The target is bacterial shikimate kinase.

Target sequence: MIQKKSNIILIGMPGSGKSTVGVILAKTLGMEFVDTDILIQSAENRTLQTIVDNEGHIVLREIEERVLLTVDHKKHIVATGGSAAYSEAAMLHLKEDGIIVFLHADLAALCARIHNYETRGIAKRPEQSFDDLFAERLALYKKYADITILSSEISQDDVVETVIREVEKYDFRAEKS

Starting binder sequence: GIEFSDEQLEDLEEYFEEQFRAYSGGNEAALEMLFDLADDLLEVFSDRTARRFRRFRRRAYRRYFRR

All structures and binding effects here are computed, and would need experiments to confirm them.

p.Ile2Ala+p.Leu12Phe leaves the binder about equally good in prediction, so the starting design remains the incumbent. Ala2 gives up isoleucine's packing against target Ile24, Gln156 and Asp157, only grazing the last. Phe12 keeps leucine's contact with target Lys27 and also reaches Val23 and Ile24. Nonpolar surface gained at one position may offset that lost at the other.

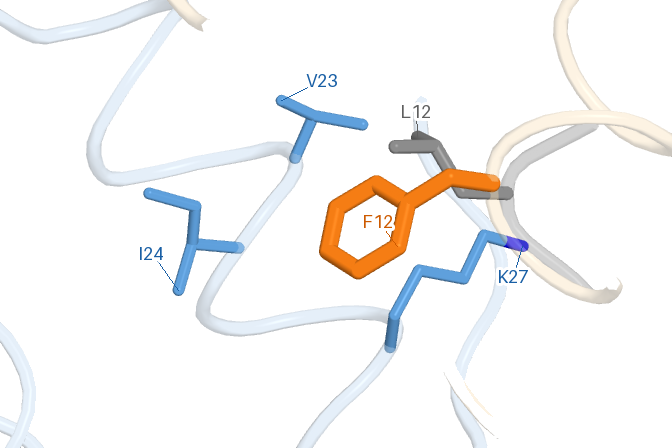
p.Leu12Phe, with the old side chain in gray, the new in orange, and target Val23, Ile24 and Lys27 in blue. In every panel, a dashed line is a polar contact in that particular model; the text goes by what most predictions agree on, which may be fewer bonds.

When p.Leu41Ile+p.Val44Glu is modeled, the complex is essentially unaffected, and the incumbent stays. Ile41 retains target Val23 and Ile24 but loses Thr20, while Glu44 keeps target Gln156 and trades Thr20 for Ile24. Isoleucine seems an adequate substitute on this nonpolar helix face.

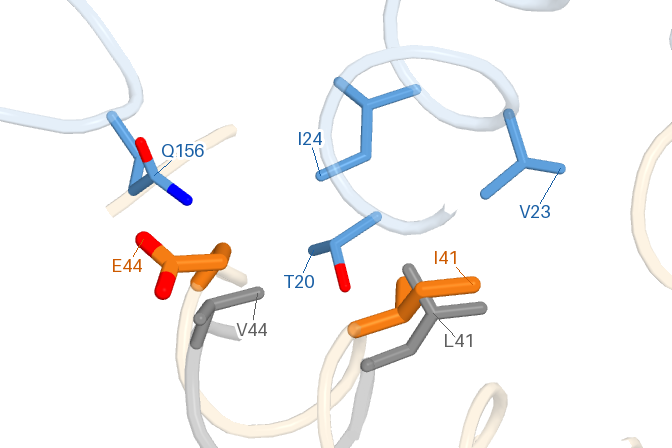
p.Leu41Ile and p.Val44Glu beside target Thr20, Val23, Ile24 and Gln156.

With p.Phe4Met+p.Tyr15Val present, the binder's hold on the target is expected to loosen. Met4 keeps target Ile24 but loses Lys27. Binder Tyr15 lies against target Lys27 and Phe33, whereas valine only brushes Val23 and Phe33. A new hydrogen bond from binder Gln19 to the target's Phe33 backbone apparently cannot make up for the lost packing.

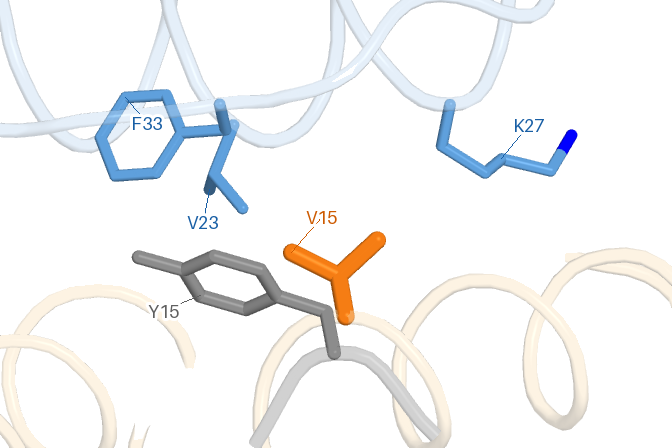
p.Tyr15Val with target Val23, Lys27 and Phe33.

Introducing p.Tyr23Gln+p.Leu41Ser lowers the binder's predicted affinity. Gln23 loses tyrosine's contacts with target Ile38 and Ser42. Ser41 hydrogen-bonds to target Thr20 but no longer covers Val23 and Ile24, and the binder shifts. Both mutations put polar groups opposite nonpolar surface, so either could be responsible.

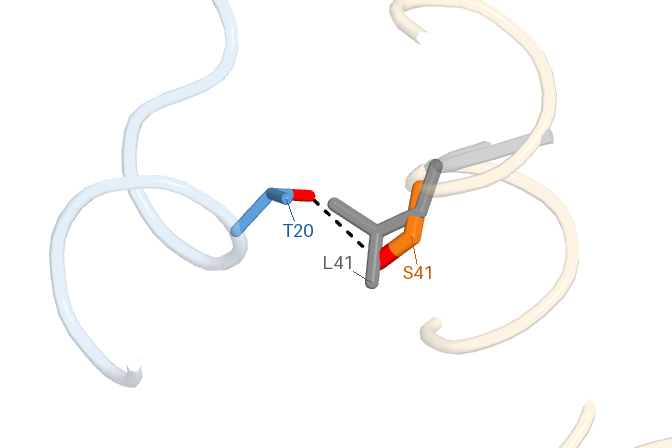
p.Leu41Ser near target Thr20, with the old binder superposed on the new pose.

The p.Phe4Tyr+p.Tyr23Met variant's computed binding falls far below the incumbent's. Tyr4 only skims target Ile24 and Lys27, where phenylalanine packs, and Met23 similarly slackens against target Ile38 and Ser42. Loosening two separate patches at once may explain the size of the drop.

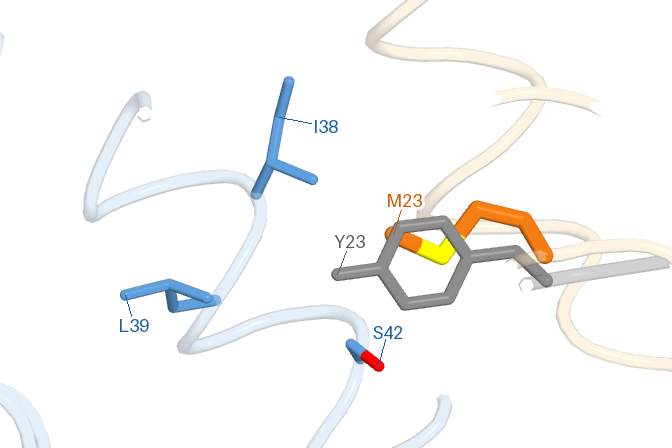
p.Tyr23Met with target Ile38, Leu39 and Ser42.

p.Gln8Asp+p.Leu41Phe makes for a weaker predicted binder. Asp8 turns a glancing contact with target Lys27 into a salt bridge, and Phe41 meets target Thr20, Val23 and Ile24 as leucine does. However, binder Ile2 loses target Ile24, and binder Phe4 and Leu12 lose target Lys27. The bulkier ring or the new charge pair may disturb neighboring packing.

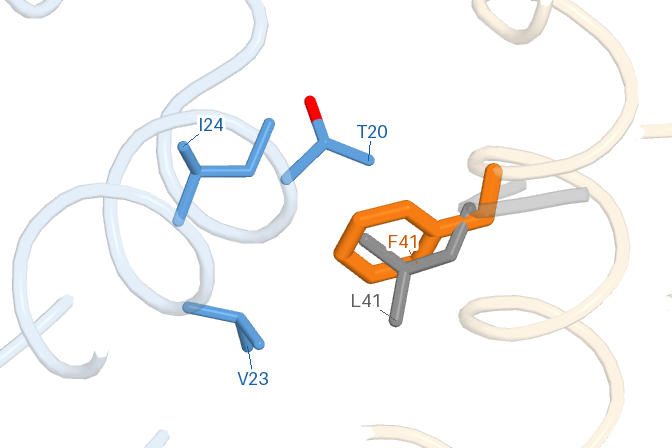
p.Leu41Phe against target Thr20, Val23 and Ile24.

When p.Leu9Met+p.Asp11Ser is modeled, the complex is greatly stabilized, and this variant becomes the incumbent. Ser11 still rests against target Lys27, with a hydrogen bond replacing aspartate's salt bridge. Neither leucine nor methionine at binder position 9 contacts the target consistently. Serine may cost less to desolvate than aspartate, but the contacts do not explain so large a gain or show which mutation supplies it.

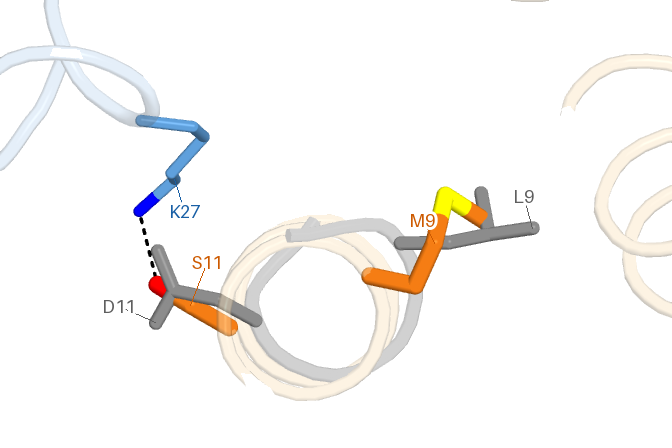
p.Leu9Met and p.Asp11Ser with target Lys27.

Provided p.Phe4Leu+p.Ala29Pro is present, the binder's hold is predicted to tighten, and both mutations are carried forward. Leu4 loses target Lys27 and only grazes Ile24, although binder Tyr15 picks up target Val23 and binder Phe45 picks up target Ile24. Where Ala29 touches target Gln41 and Thr47, Pro29 adds Asn45, Arg46 and a backbone hydrogen bond to Gln41. Its ring plausibly fits this target loop while steadying the start of the binder's second helix.

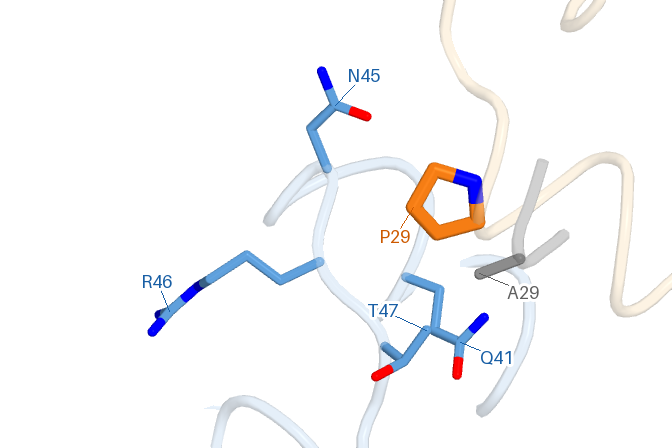
p.Ala29Pro beside target Gln41, Asn45, Arg46 and Thr47.

Introducing p.Asn27Asp+p.Leu37Trp sharply lowers predicted affinity, and the variant cannot be placed reliably on the target. In the incumbent, loop residue Asn27 hydrogen-bonds to target Ser42, including its backbone, while binder Leu37 sits against target Ser19 and Thr20. Aspartate lacks the amide donor and tryptophan may be too bulky, but both explanations are conjecture.

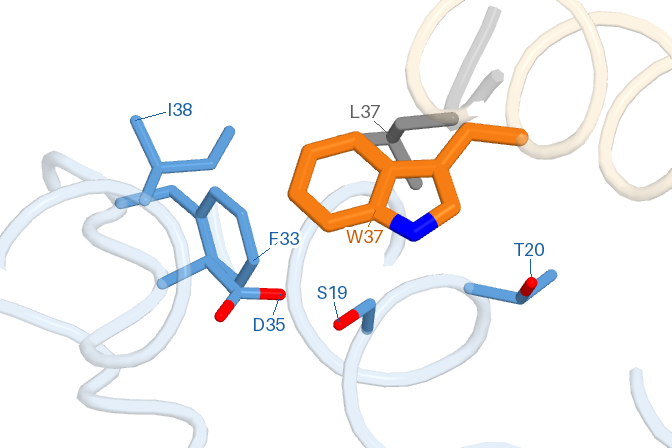
p.Leu37Trp with target Ser19, Thr20, Phe33, Asp35 and Ile38.

The p.Leu4Val+p.Asn27Arg variant outperforms the incumbent in modeled binding and replaces it. Val4, like leucine, hardly meets target Ile24. Arg27 stays against target Ser42 without asparagine's hydrogen bonds, which are evidently dispensable. The gain may be indirect: binder Gly1 and Gln8 form hydrogen bonds to target Asp157 and Thr28, respectively, and binder Leu12 reaches target Val23. Other contacts lapse, including binder Ser11's hydrogen bond to target Lys27.

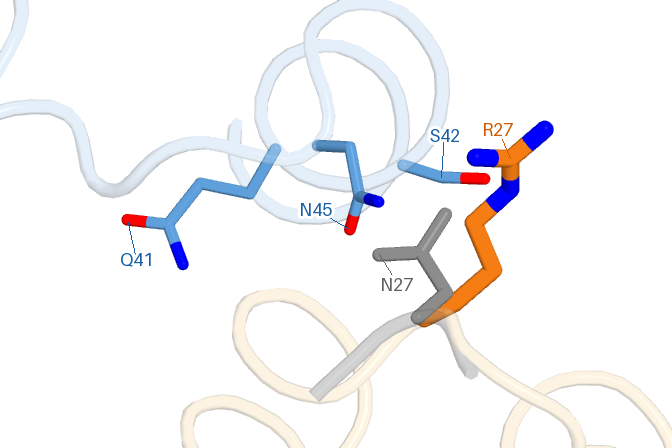
p.Asn27Arg near target Gln41, Ser42 and Asn45.

p.Leu34His+p.Phe45Asp leaves a far weaker binder in prediction. His34 extends leucine's contact with target Ile38 to Gln41 and Ser42, while Asp45 loses phenylalanine's contact with target Ile24. The binder also docks differently, so histidine's added contacts need not mean a better fit. Both target isoleucines probably prefer nonpolar partners.

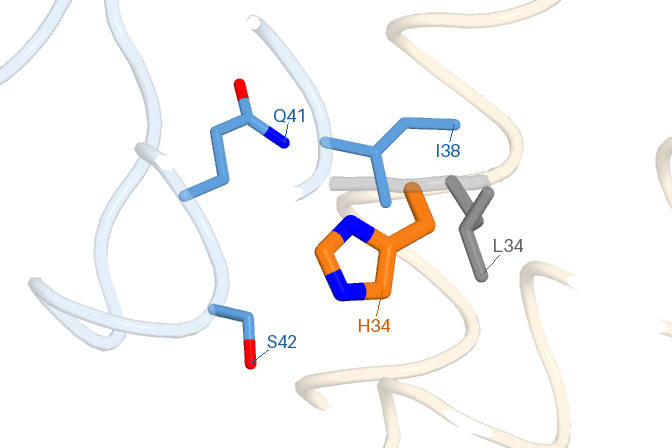
p.Leu34His with target Ile38, Gln41 and Ser42, the old binder superposed on the new pose.

When p.Tyr23His+p.Arg27His is modeled, the complex is about as stable as before, and the incumbent is kept. His23 exchanges packing against target Ile38 and Ser42 for a hydrogen bond to Ser42. His27 slips to light contact with target Ser42 and Asn45, and binder Ser11 regains its hydrogen bond to target Lys27. The polar gains may balance the lost packing.

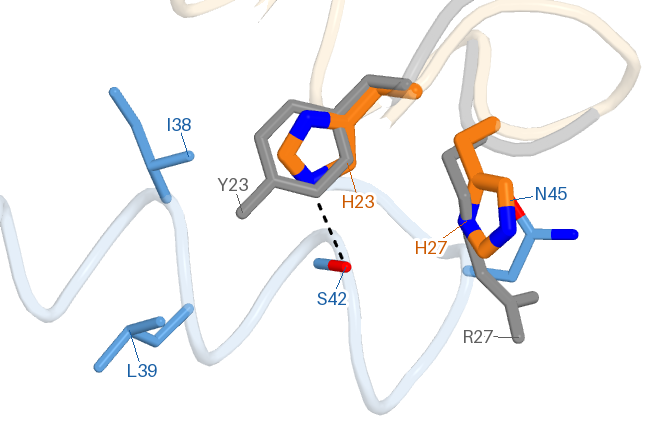
p.Tyr23His and p.Arg27His beside target Ile38, Leu39, Ser42 and Asn45.

With p.Leu12Met+p.Asp40Val in place, the binder's hold is expected to loosen. Met12 adds target Ile24 to leucine's contacts with Val23 and Lys27. Val40 settles against target Thr20 and His115, where aspartate only brushes Thr20. Binder Gly1 loses its hydrogen bond to target Asp157, but packing otherwise grows, so the contacts give no clear explanation.

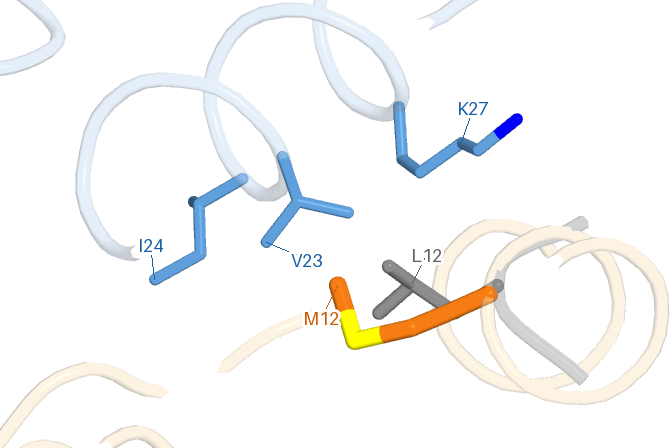
p.Leu12Met with target Val23, Ile24 and Lys27.

Introducing p.Ser11Tyr+p.Arg27Trp greatly lowers computed affinity, and no dependable binding geometry emerges. The incumbent's Ser11 and Arg27 lie against target Lys27 and Ser42, respectively. Large aromatic rings may not fit beside these polar partners, though one misfit alone could be enough.

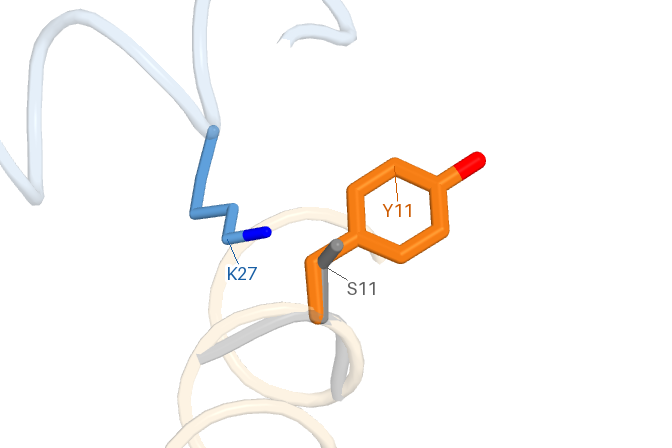
p.Ser11Tyr near target Lys27, with the variant superposed on the earlier design's pose.

The p.Pro29Val+p.Leu37Arg variant's predicted binding underperforms the incumbent's by a wide margin. Val29 keeps target Asn45 and Arg46 but loses Gln41 and Thr47, and the adjacent binder loop loses contacts with target Ser42 and Asn45. Arg37 leaves target Ser19 and Thr20 to form salt bridges with target Asp35 and Asp37. Charge pairing apparently does not repay the combined loss of fit.

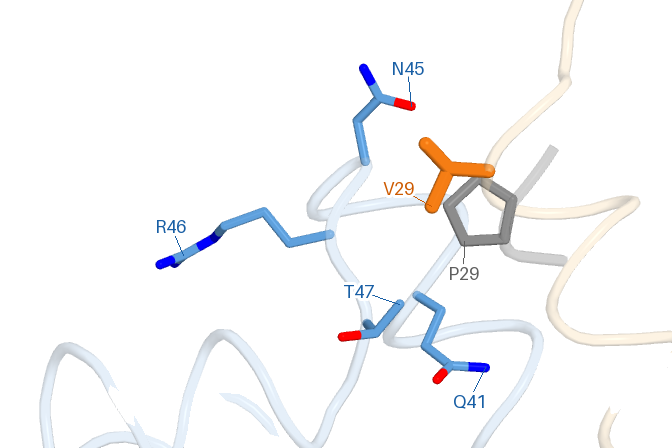
p.Pro29Val beside target Gln41, Asn45, Arg46 and Thr47.

p.Gln8Ala+p.Ala30His yields a much weaker predicted binder, whose position on the target is uncertain. Ala8 cannot make glutamine's hydrogen bond to target Thr28. Binder Ala30 sits directly against target Ser42, where a histidine ring may lack room. The two effects cannot be separated.

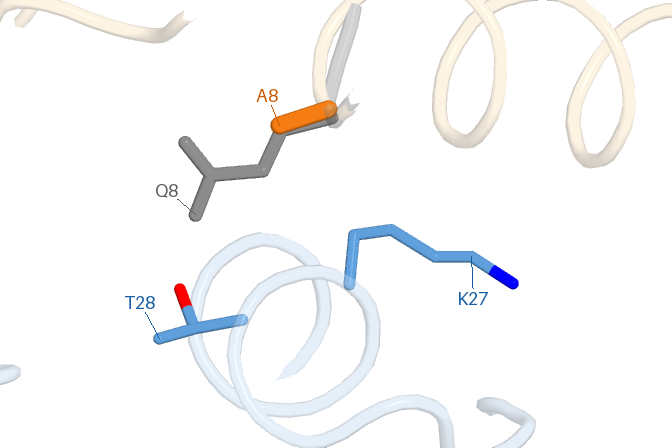
p.Gln8Ala near target Lys27 and Thr28, with the variant superposed on the earlier design's pose.

When p.Ile2Leu+p.Met33Glu is modeled, the complex is strongly destabilized. Leu2 keeps target Ile24 and adds Asp157. Binder Met33 nestles among target Asp37, Ile38, Gln41 and Leu48; glutamate retains Ile38 and hydrogen-bonds to Gln41, but brings negative charge close to target Asp35 and Asp37. Binder Gly1 and Pro29 also lose their backbone hydrogen bonds to the target. Repulsion is a plausible contributor, though no variant isolates it.

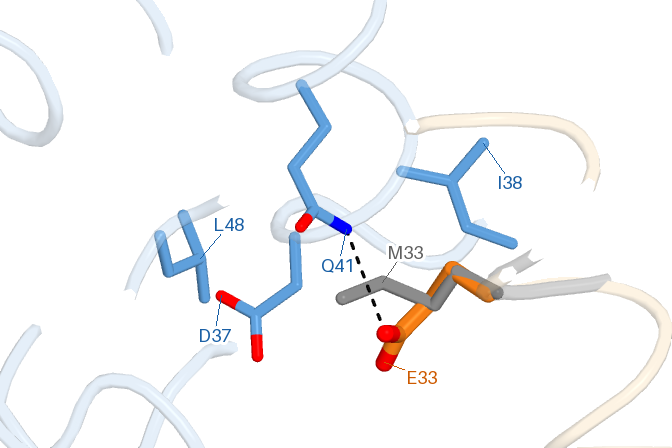
p.Met33Glu among target Asp37, Ile38, Gln41 and Leu48.

The best design overall carries p.Phe4Val+p.Leu9Met+p.Asp11Ser+p.Asn27Arg+p.Ala29Pro. It is predicted to bind far better than the starting design, with a confidently modeled interface.

Final binder sequence: GIEVSDEQMESLEEYFEEQFRAYSGGREPALEMLFDLADDLLEVFSDRTARRFRRFRRRAYRRYFRR

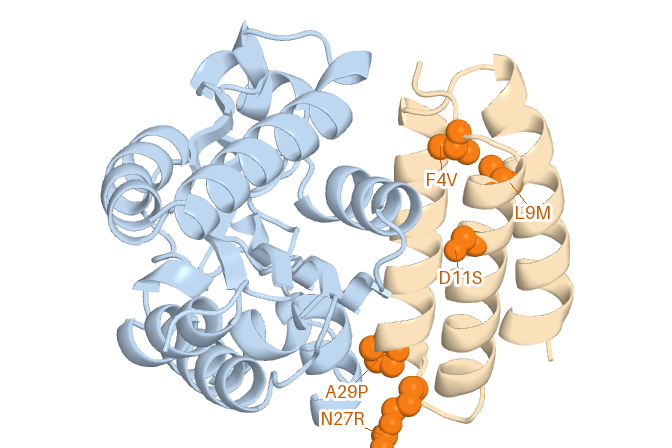
The final complex, with the target in pale blue, the binder in pale orange and side chains that differ from the start as orange spheres.

The predictions favor a binder that covers two target patches with mostly nonpolar side chains, although mutations come in pairs and individual preferences remain inferences. Along the target helix from Ser19 to Thr28, they favor an aromatic at binder position 15, leucine at 12 and 37, leucine or isoleucine at 41, and phenylalanine at 45. Neutral, polar Gln8 and Ser11 on the binder suit target Thr28 and Lys27, and binder position 4 can be small.

From target Asp37 to Leu48, they favor proline at binder position 29, a small residue at 30, and uncharged, hydrophobic side chains at 33 and 34. Binder Tyr23 and Arg27 serve beside target Ser42, with a pair of histidines about as good.

The predictions disfavor variants that put an acid near target Asp35 and Asp37, polar residues at binder positions 34, 41 or 45, or bulky rings at binder positions 11, 30, 37 or 41. Added salt bridges and extra contacts are no assurance of better predicted binding, especially when existing packing is lost.